Researcher: The target is a HigA family addiction module antidote protein from Bifidobacterium.

Target sequence: MFDSSTTTDETTSVVSDNTKSMSPAHDSPASANETAGVAMTDLLSTPGEILEEEFLSPLGISHYRLAKSIGVSQSAISDIIHGRRAITARMSLLLGMALGTGPHFWMNLQSTYDLKKAEAEGIPTIEPLIRKNA

Starting minibinder: PSEREKKIEEVKKILEELAKKADPLTRRGLKRAIKALPNPQDLEIALTLLDWLEAASKSEKDKEEIKKAKKIIREMQ

Backbone model:
Amino acid sequence: MFDSSTTTDETTSVVSDNTKSMSPAHDSPASANETAGVAMTDLLSTPGEILEEEFLSPLGISHYRLAKSIGVSQSAISDIIHGRRAITARMSLLLGMALGTGPHFWMNLQSTYDLKKAEAEGIPTIEPLIRKNA
Amino acid sequence: PSEREKKIEEVKKILEELAKKADPLTRRGLKRAIKALPNPQDLEIALTLLDWLEAASKSEKDKEEIKKAKKIIREMQ
Repeated sequence: MFDSSTTTDETTSVVSDNTKSMSPAHDSPASANETAGVAMTDLLSTPGEILEEEFLSPLGISHYRLAKSIGVSQSAISDIIHGRRAITARMSLLLGMALGTGPHFWMNLQSTYDLKKAEAEGIPTIEPLIRKNA
Repeated sequence: PSEREKKIEEVKKILEELAKKADPLTRRGLKRAIKALPNPQDLEIALTLLDWLEAASKSEKDKEEIKKAKKIIREMQ
């Protein structure tokens, strides 16, 4: 029961949804083309890129020194920097303490990047189950 | 210049003024936000950086300037 344009504080009941596993559109054999598009690189900043270019390199902090400081492997840091590994909540807490950015910053960057990347790869438009009103 | 370019320049001016008196880490964050402005796909990254810098700021005047910059960025989206 929702009113459009009416300012009401009514809460929506919990909605359960049967979700099918959806694969991205990989039905075409030619969709495996790995075209090196400069535009994709220019469109998205990765959290690892920001970590390296804005924090570690300018402050003279090596990957080894950072890894040692927060108690992770150097390969974990390298994987994040090169975009092979996502920043987890645990890593966001550790990086936040080490770099003084607070607990949320790195995870927020990762979350924003993940959403923009998913949008760029294509997401279908769906009809909302919770409507403001029609 | 286009309306988009005018808004980029307006945001850049705000952030550059903040950067003049900022500590090195804050200055890097502000410059990264400026670097993101020309690319529409990076505007949410810029907002994320500015959210962090606003929360970290000790100055209500600086917080207001960051809020002003964020409002303009949202209008660019």

Modeller: All structures and effects here come from computation, and none from experiment.

Researcher: What does the swap T48A, in the binder's third helix, do?

Modeller: Predicted binding is weaker. T48 lies against target N108 and L109 and hydrogen-bonds to target T112. Alanine has no hydroxyl and less bulk, which may explain the loss, but the variant cannot be placed reliably. The starting design remains the parent, the best so far.

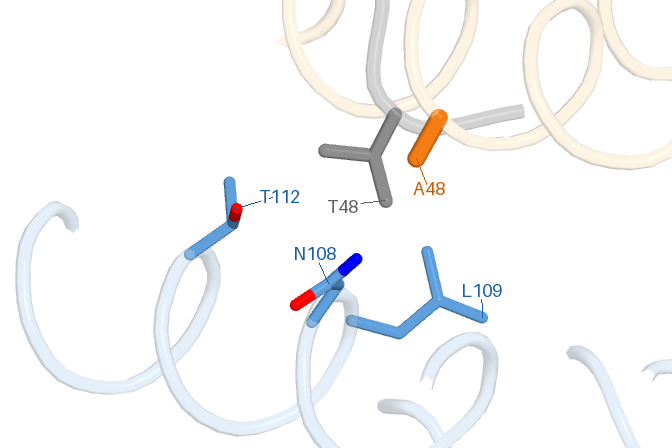
T48A near target N108, L109 and T112, with the old side chain gray, the new one orange and target residues blue. Each close-up shows one of several predicted models, with close polar atoms joined by dashes; the text goes by what most predictions agree on, which may be fewer bonds.

Researcher: What about R28W+W52Y, in the second and third helices?

Modeller: The pair is predicted to be very harmful. R28 forms a salt bridge with target E54, hydrogen-bonds to the E53 backbone and touches P58. W52 rests on target F55, T101 and F105 and hydrogen-bonds to the T101 backbone. One swap removes a charge and the other shrinks a ring system, but with no dependable pose, neither can be singled out.

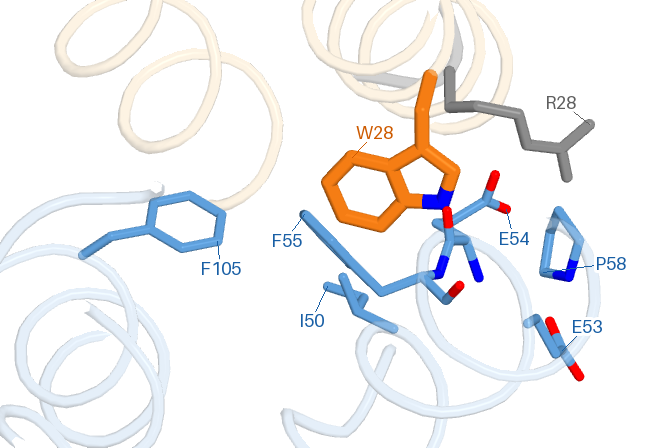
R28W laid onto the parent's pose, near target E53, E54, F55 and P58.

Researcher: And R32Q, in the second helix?

Modeller: Predicted binding is much weaker. R32 hydrogen-bonds to target S45 and lies along E54. Glutamine is shorter and neutral, so it may suit that acidic neighbourhood less well. Its own contacts are uncertain, and the parent stays.

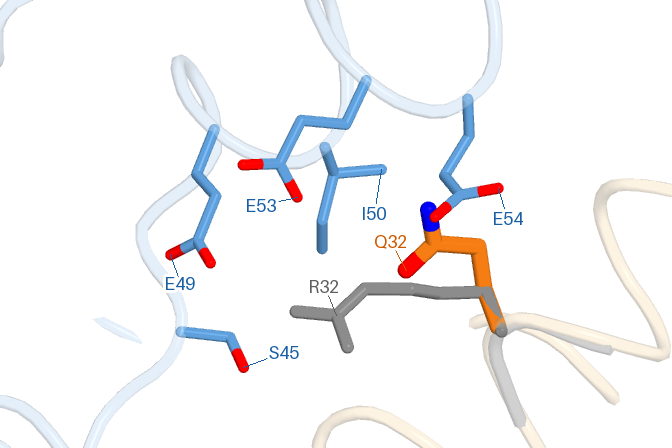
R32Q laid onto the parent's pose, near target S45, E53 and E54.

Researcher: How does R32A+L49F fare?

Modeller: Predicted binding is much stronger, and this becomes the parent. In the third helix, L49 touches only target F105, whereas F49 reaches I50, F55 and F105, plausibly filling a hydrophobic hollow. A32 still touches target E54 but gives up the bond to S45. Binder K35 takes over the E54 salt bridge from R28, which also loses its E53 bond, and binder I45 trades target T112 for I50. This round alone cannot divide the credit.

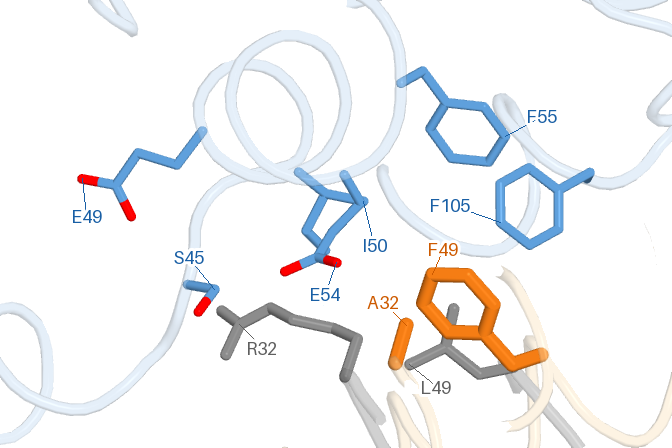
R32A+L49F among target S45, I50, E54, F55 and F105.

Researcher: What happens with R28P+E44L?

Modeller: It is predicted to be very harmful. In this parent, R28 touches target P58 and L59, while E44, in the third helix, touches target T112 and K116. Proline may disrupt the second helix, and leucine removes a negative charge beside a lysine. Either could matter, and the variant's placement is too uncertain to say.

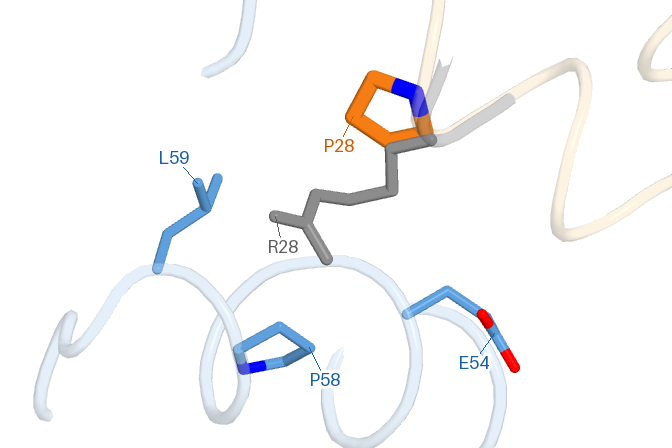
R28P laid onto the parent's pose, near target E54, P58 and L59.

Researcher: And A32R, which restores the arginine?

Modeller: Predicted binding is stronger, so the swap is kept. Where alanine merely touches target E54, arginine adds a salt bridge to it and a hydrogen bond to S45. Binder R28 regains its E54 salt bridge as K35 lets go, and the binder's Q41 backbone bonds to target K116. The new parent differs from the start only by L49F, which ties the earlier gain to the phenylalanine.

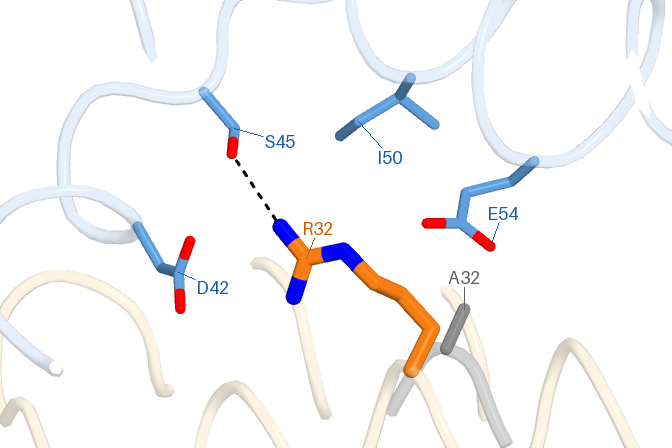
A32R beside target S45, I50 and E54.

Researcher: What does W52R do?

Modeller: It makes predicted binding much weaker. W52 covers target F55, T101 and F105, and here hydrogen-bonds to the G100 backbone. Arginine can donate hydrogen bonds too, but it probably replaces a broad aromatic face poorly and puts a charge on a greasy patch. No trustworthy pose emerges.

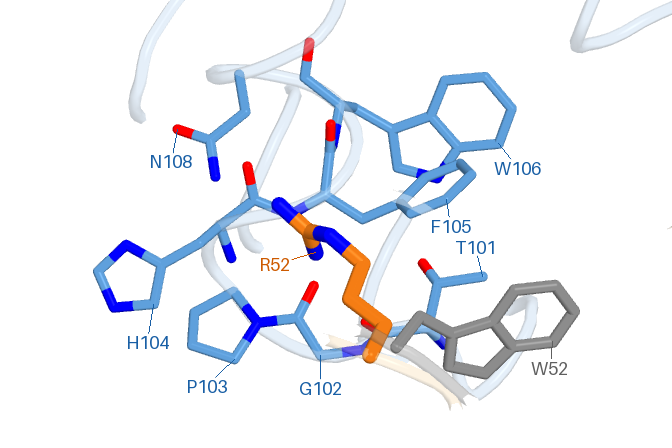
W52R laid onto the parent's pose, near target T101, F105 and N108.

Researcher: How about L25K+E44D?

Modeller: Together they are predicted to be very harmful. L25, in the second helix, leans on target F55; lysine leaves that ring and hydrogen-bonds to the target's L99 backbone. D44 keeps the glutamate's contact with target T112 and adds a salt bridge to K116, while binder Q41 loses its K116 bond. The lost hydrophobic contact may outweigh the new polar ones, though the swaps are not separated.

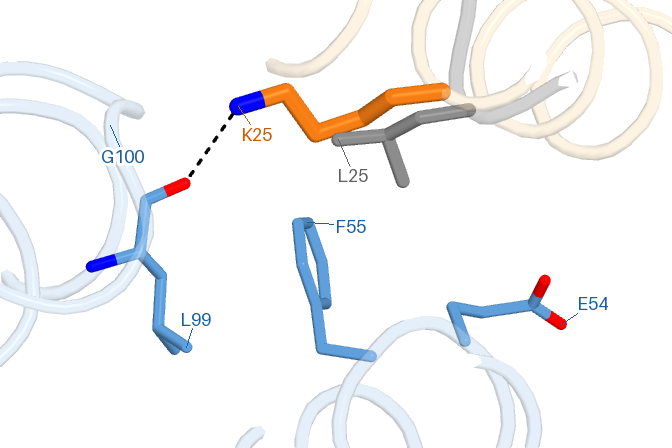
L25K near target F55, L99 and G100.

Researcher: What about R28Q?

Modeller: Predicted binding is weaker. Glutamine still touches target P58, but the arginine's contact and salt bridge with E54 are gone. The binder also shifts, and its Q41 no longer bonds to target K116. A neutral polar side chain seems an incomplete substitute for a long, positive one here.

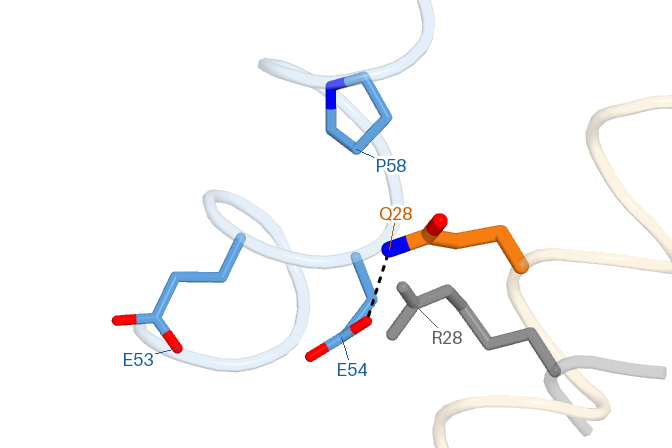
R28Q beside target E53, E54 and P58.

Researcher: And D42P, near the beginning of the binder's third helix?

Modeller: That is predicted to be harmless, with binding about the same, so the parent stays. Binder D42 only grazes target L43 in this parent, whereas proline touches target T112 and K116. Binder P40 meets target L43, and binder Q41 exchanges its K116 bond for bonds to target S45 and the L43 backbone. Proline often fits a helix's first turn, and the aspartate apparently has little to lose.

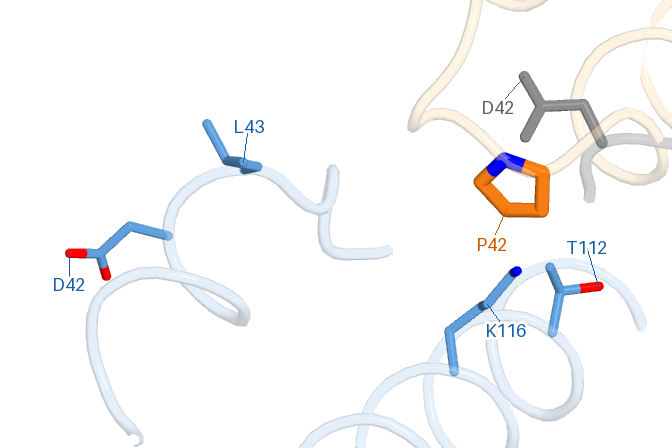
D42P near target L43, T112 and K116.

Researcher: How does R32W+F49Y come out?

Modeller: Predicted binding is much weaker. W32 touches and hydrogen-bonds to target E54, but lacks the arginine's salt bridge and its S45 bond. Y49 keeps target F105 and loses I50 and F55, perhaps because a hydroxyl is unwelcome in that hollow. The binder moves, and its R28 loses close packing with target E54. Either swap could be responsible.

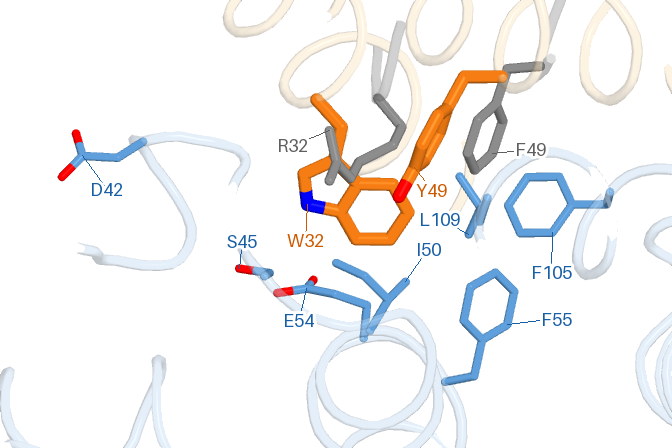
R32W+F49Y among target S45, I50, E54, F55 and F105.

Researcher: What does R28V give?

Modeller: Much weaker predicted binding. Valine touches target E54 but cannot form a salt bridge, and it no longer reaches P58. Binder T48 picks up target N108, while Q41 loses its bond to target K116. Glutamine keeps P58 and costs less, which suggests that reach matters alongside charge.

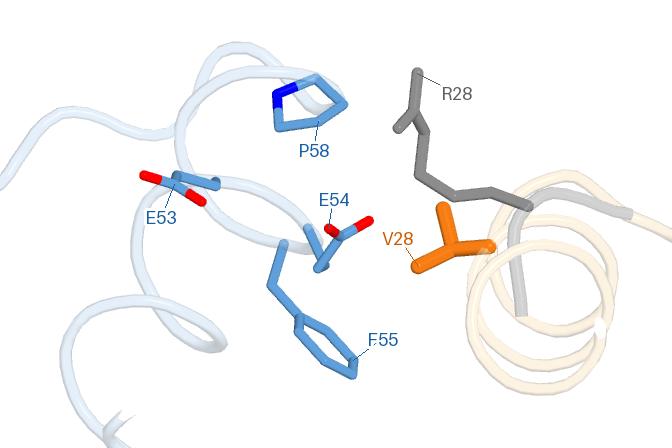
R28V beside target E54, F55 and P58.

Researcher: And D42E on the binder?

Modeller: This swap is predicted to be helpful and joins the parent. The aspartate scarcely meets target L43, while glutamate lies against target L44 and hydrogen-bonds to the S45 backbone. Binder I45 also gains target L44, although Q41's bond to target K116 goes. The charge is unchanged, so the extra methylene probably helps by bringing the carboxylate within reach of the target's loop.

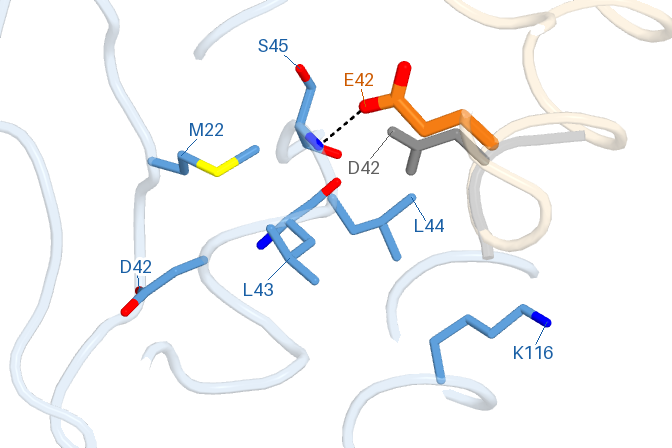
D42E beside target L43, L44 and S45.

Researcher: What about N39Y+E42Y?

Modeller: Predicted binding is much weaker. N39, in the loop before the third helix, hydrogen-bonds to the target's L43 backbone; tyrosine touches target M40 instead. Y42 keeps target L44 but also turns to M40, bonding to its backbone in place of the S45 backbone. Further along, binder I45 loses target I50, and binder F49 loses target F55. The rings may pull the binder off its hydrophobic seat, though their separate effects are unknown.

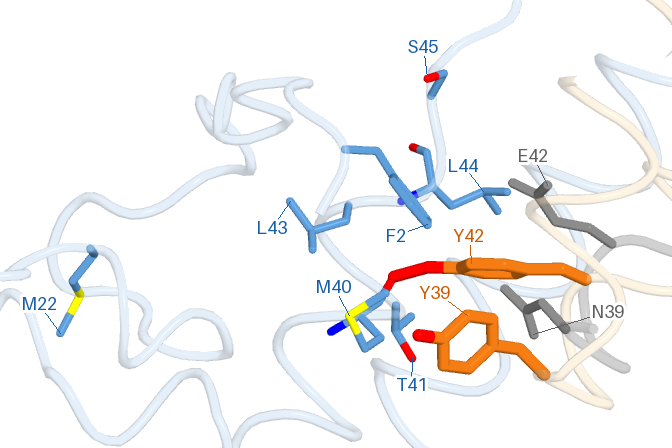
N39Y+E42Y near target M40, L43, L44 and S45.

Researcher: What does R28W do by itself?

Modeller: It is predicted to be very harmful. Tryptophan keeps the arginine's contacts with target E54 and P58, and hydrogen-bonds to both the side chain and backbone of E54. The salt bridge is the only contact lost, so I infer that neutral hydrogen bonds do not make up for the charge.

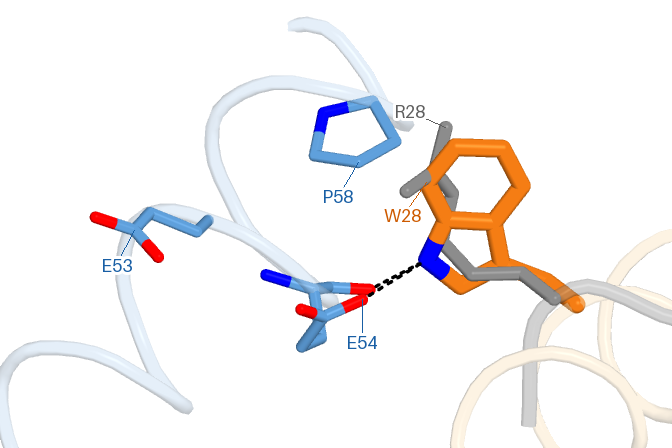
R28W beside target E53, E54 and P58.

Researcher: And R28M+F49N?

Modeller: Predicted binding is much weaker, with no reliable placement. Methionine has length but no charge to offer target E54. Asparagine puts a small polar group where F49 meets target I50, F55 and F105. Both look unfavorable chemically, but this round cannot apportion the loss.

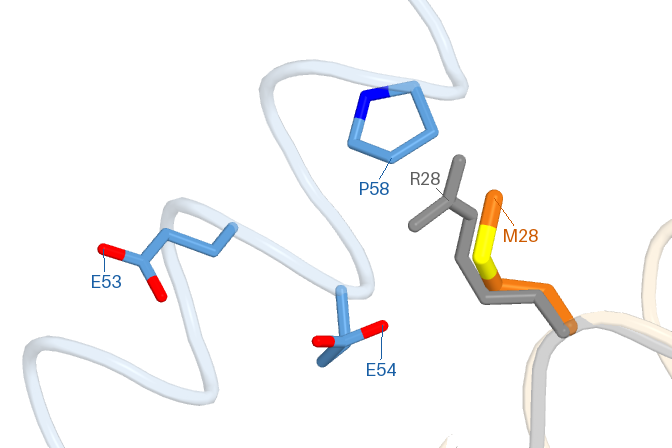
R28M laid onto the parent's pose, near target E53, E54 and P58.

Researcher: How does R32Y fare?

Modeller: That swap is predicted to be very harmful. Like arginine, tyrosine hydrogen-bonds to target S45 and touches E54, and it adds I50, while binder K35 gains an E54 salt bridge. However, binder E42 loses target L44 and the S45 backbone, and binder I45 loses target I50. The ring may crowd its neighbours out of useful contacts.

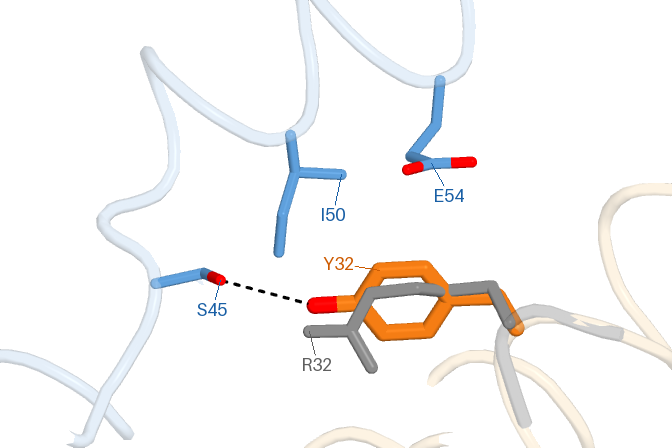
R32Y beside target S45, I50 and E54.

Researcher: What about I45P+F49L?

Modeller: Predicted binding is much weaker. Binder I45 nestles against target L44, I50 and L109, whereas proline touches only T112 and may distort the third helix. L49 keeps target F105 but loses I50 and F55. Binder R28 and R32 both gain polar contacts with target E53, evidently not enough. Undoing L49F is expected to cost something, so the proline's share is unclear.

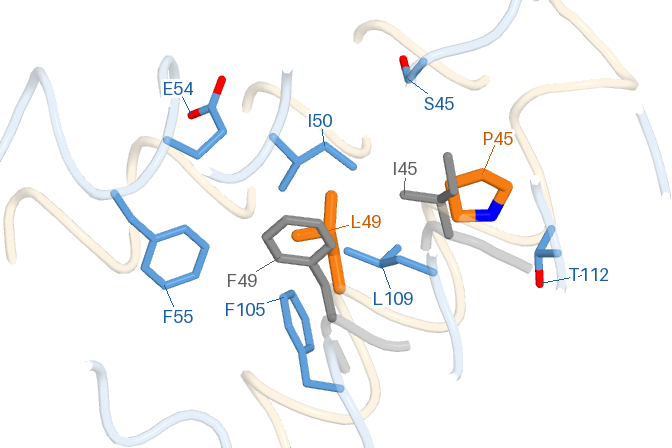
I45P+F49L among target I50, F55, F105, L109 and T112.

Researcher: Which design is best overall?

Modeller: The one carrying D42E+L49F. Its predicted binding is much stronger than the starting design's, and its interface is modelled with confidence.

Final sequence: PSEREKKIEEVKKILEELAKKADPLTRRGLKRAIKALPNPQELEIALTFLDWLEAASKSEKDKEEIKKAKKIIREMQ

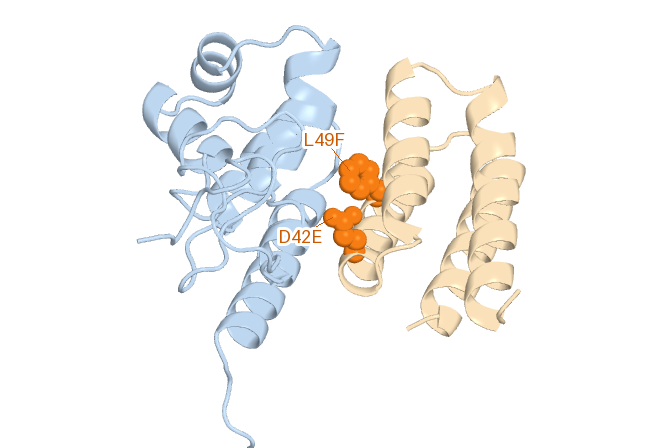
The final complex, with the target pale blue, the binder pale orange and side chains that differ from the start as orange spheres.

Researcher: So what does this target want from a binder?

Modeller: The predictions favor a well-filled hydrophobic centre. That means phenylalanine at binder position 49, against target I50, F55 and F105, and tryptophan at 52, over target F55, T101 and F105. Threonine does better than alanine at 48. Binder L25 and I45 extend the hydrophobic surface, though both are changed only in paired swaps.

At the edges, the predictions favor arginine at binder positions 28 and 32, the first pairing with target E54 and the second lying along it and bonding to S45. Glutamate at 42 reaches target L44 and the S45 backbone, while binder N39 bonds to the target's L43 backbone.

They argue against neutral replacements for either arginine, aromatic rings included, and against arginine at 52. With less certainty, they disfavor smaller or more polar side chains at 49, tyrosines at 39 and 42, and proline within a helix. New contacts are a poor guide when they come at the expense of the hydrophobic centre or the charge pairing with target E54.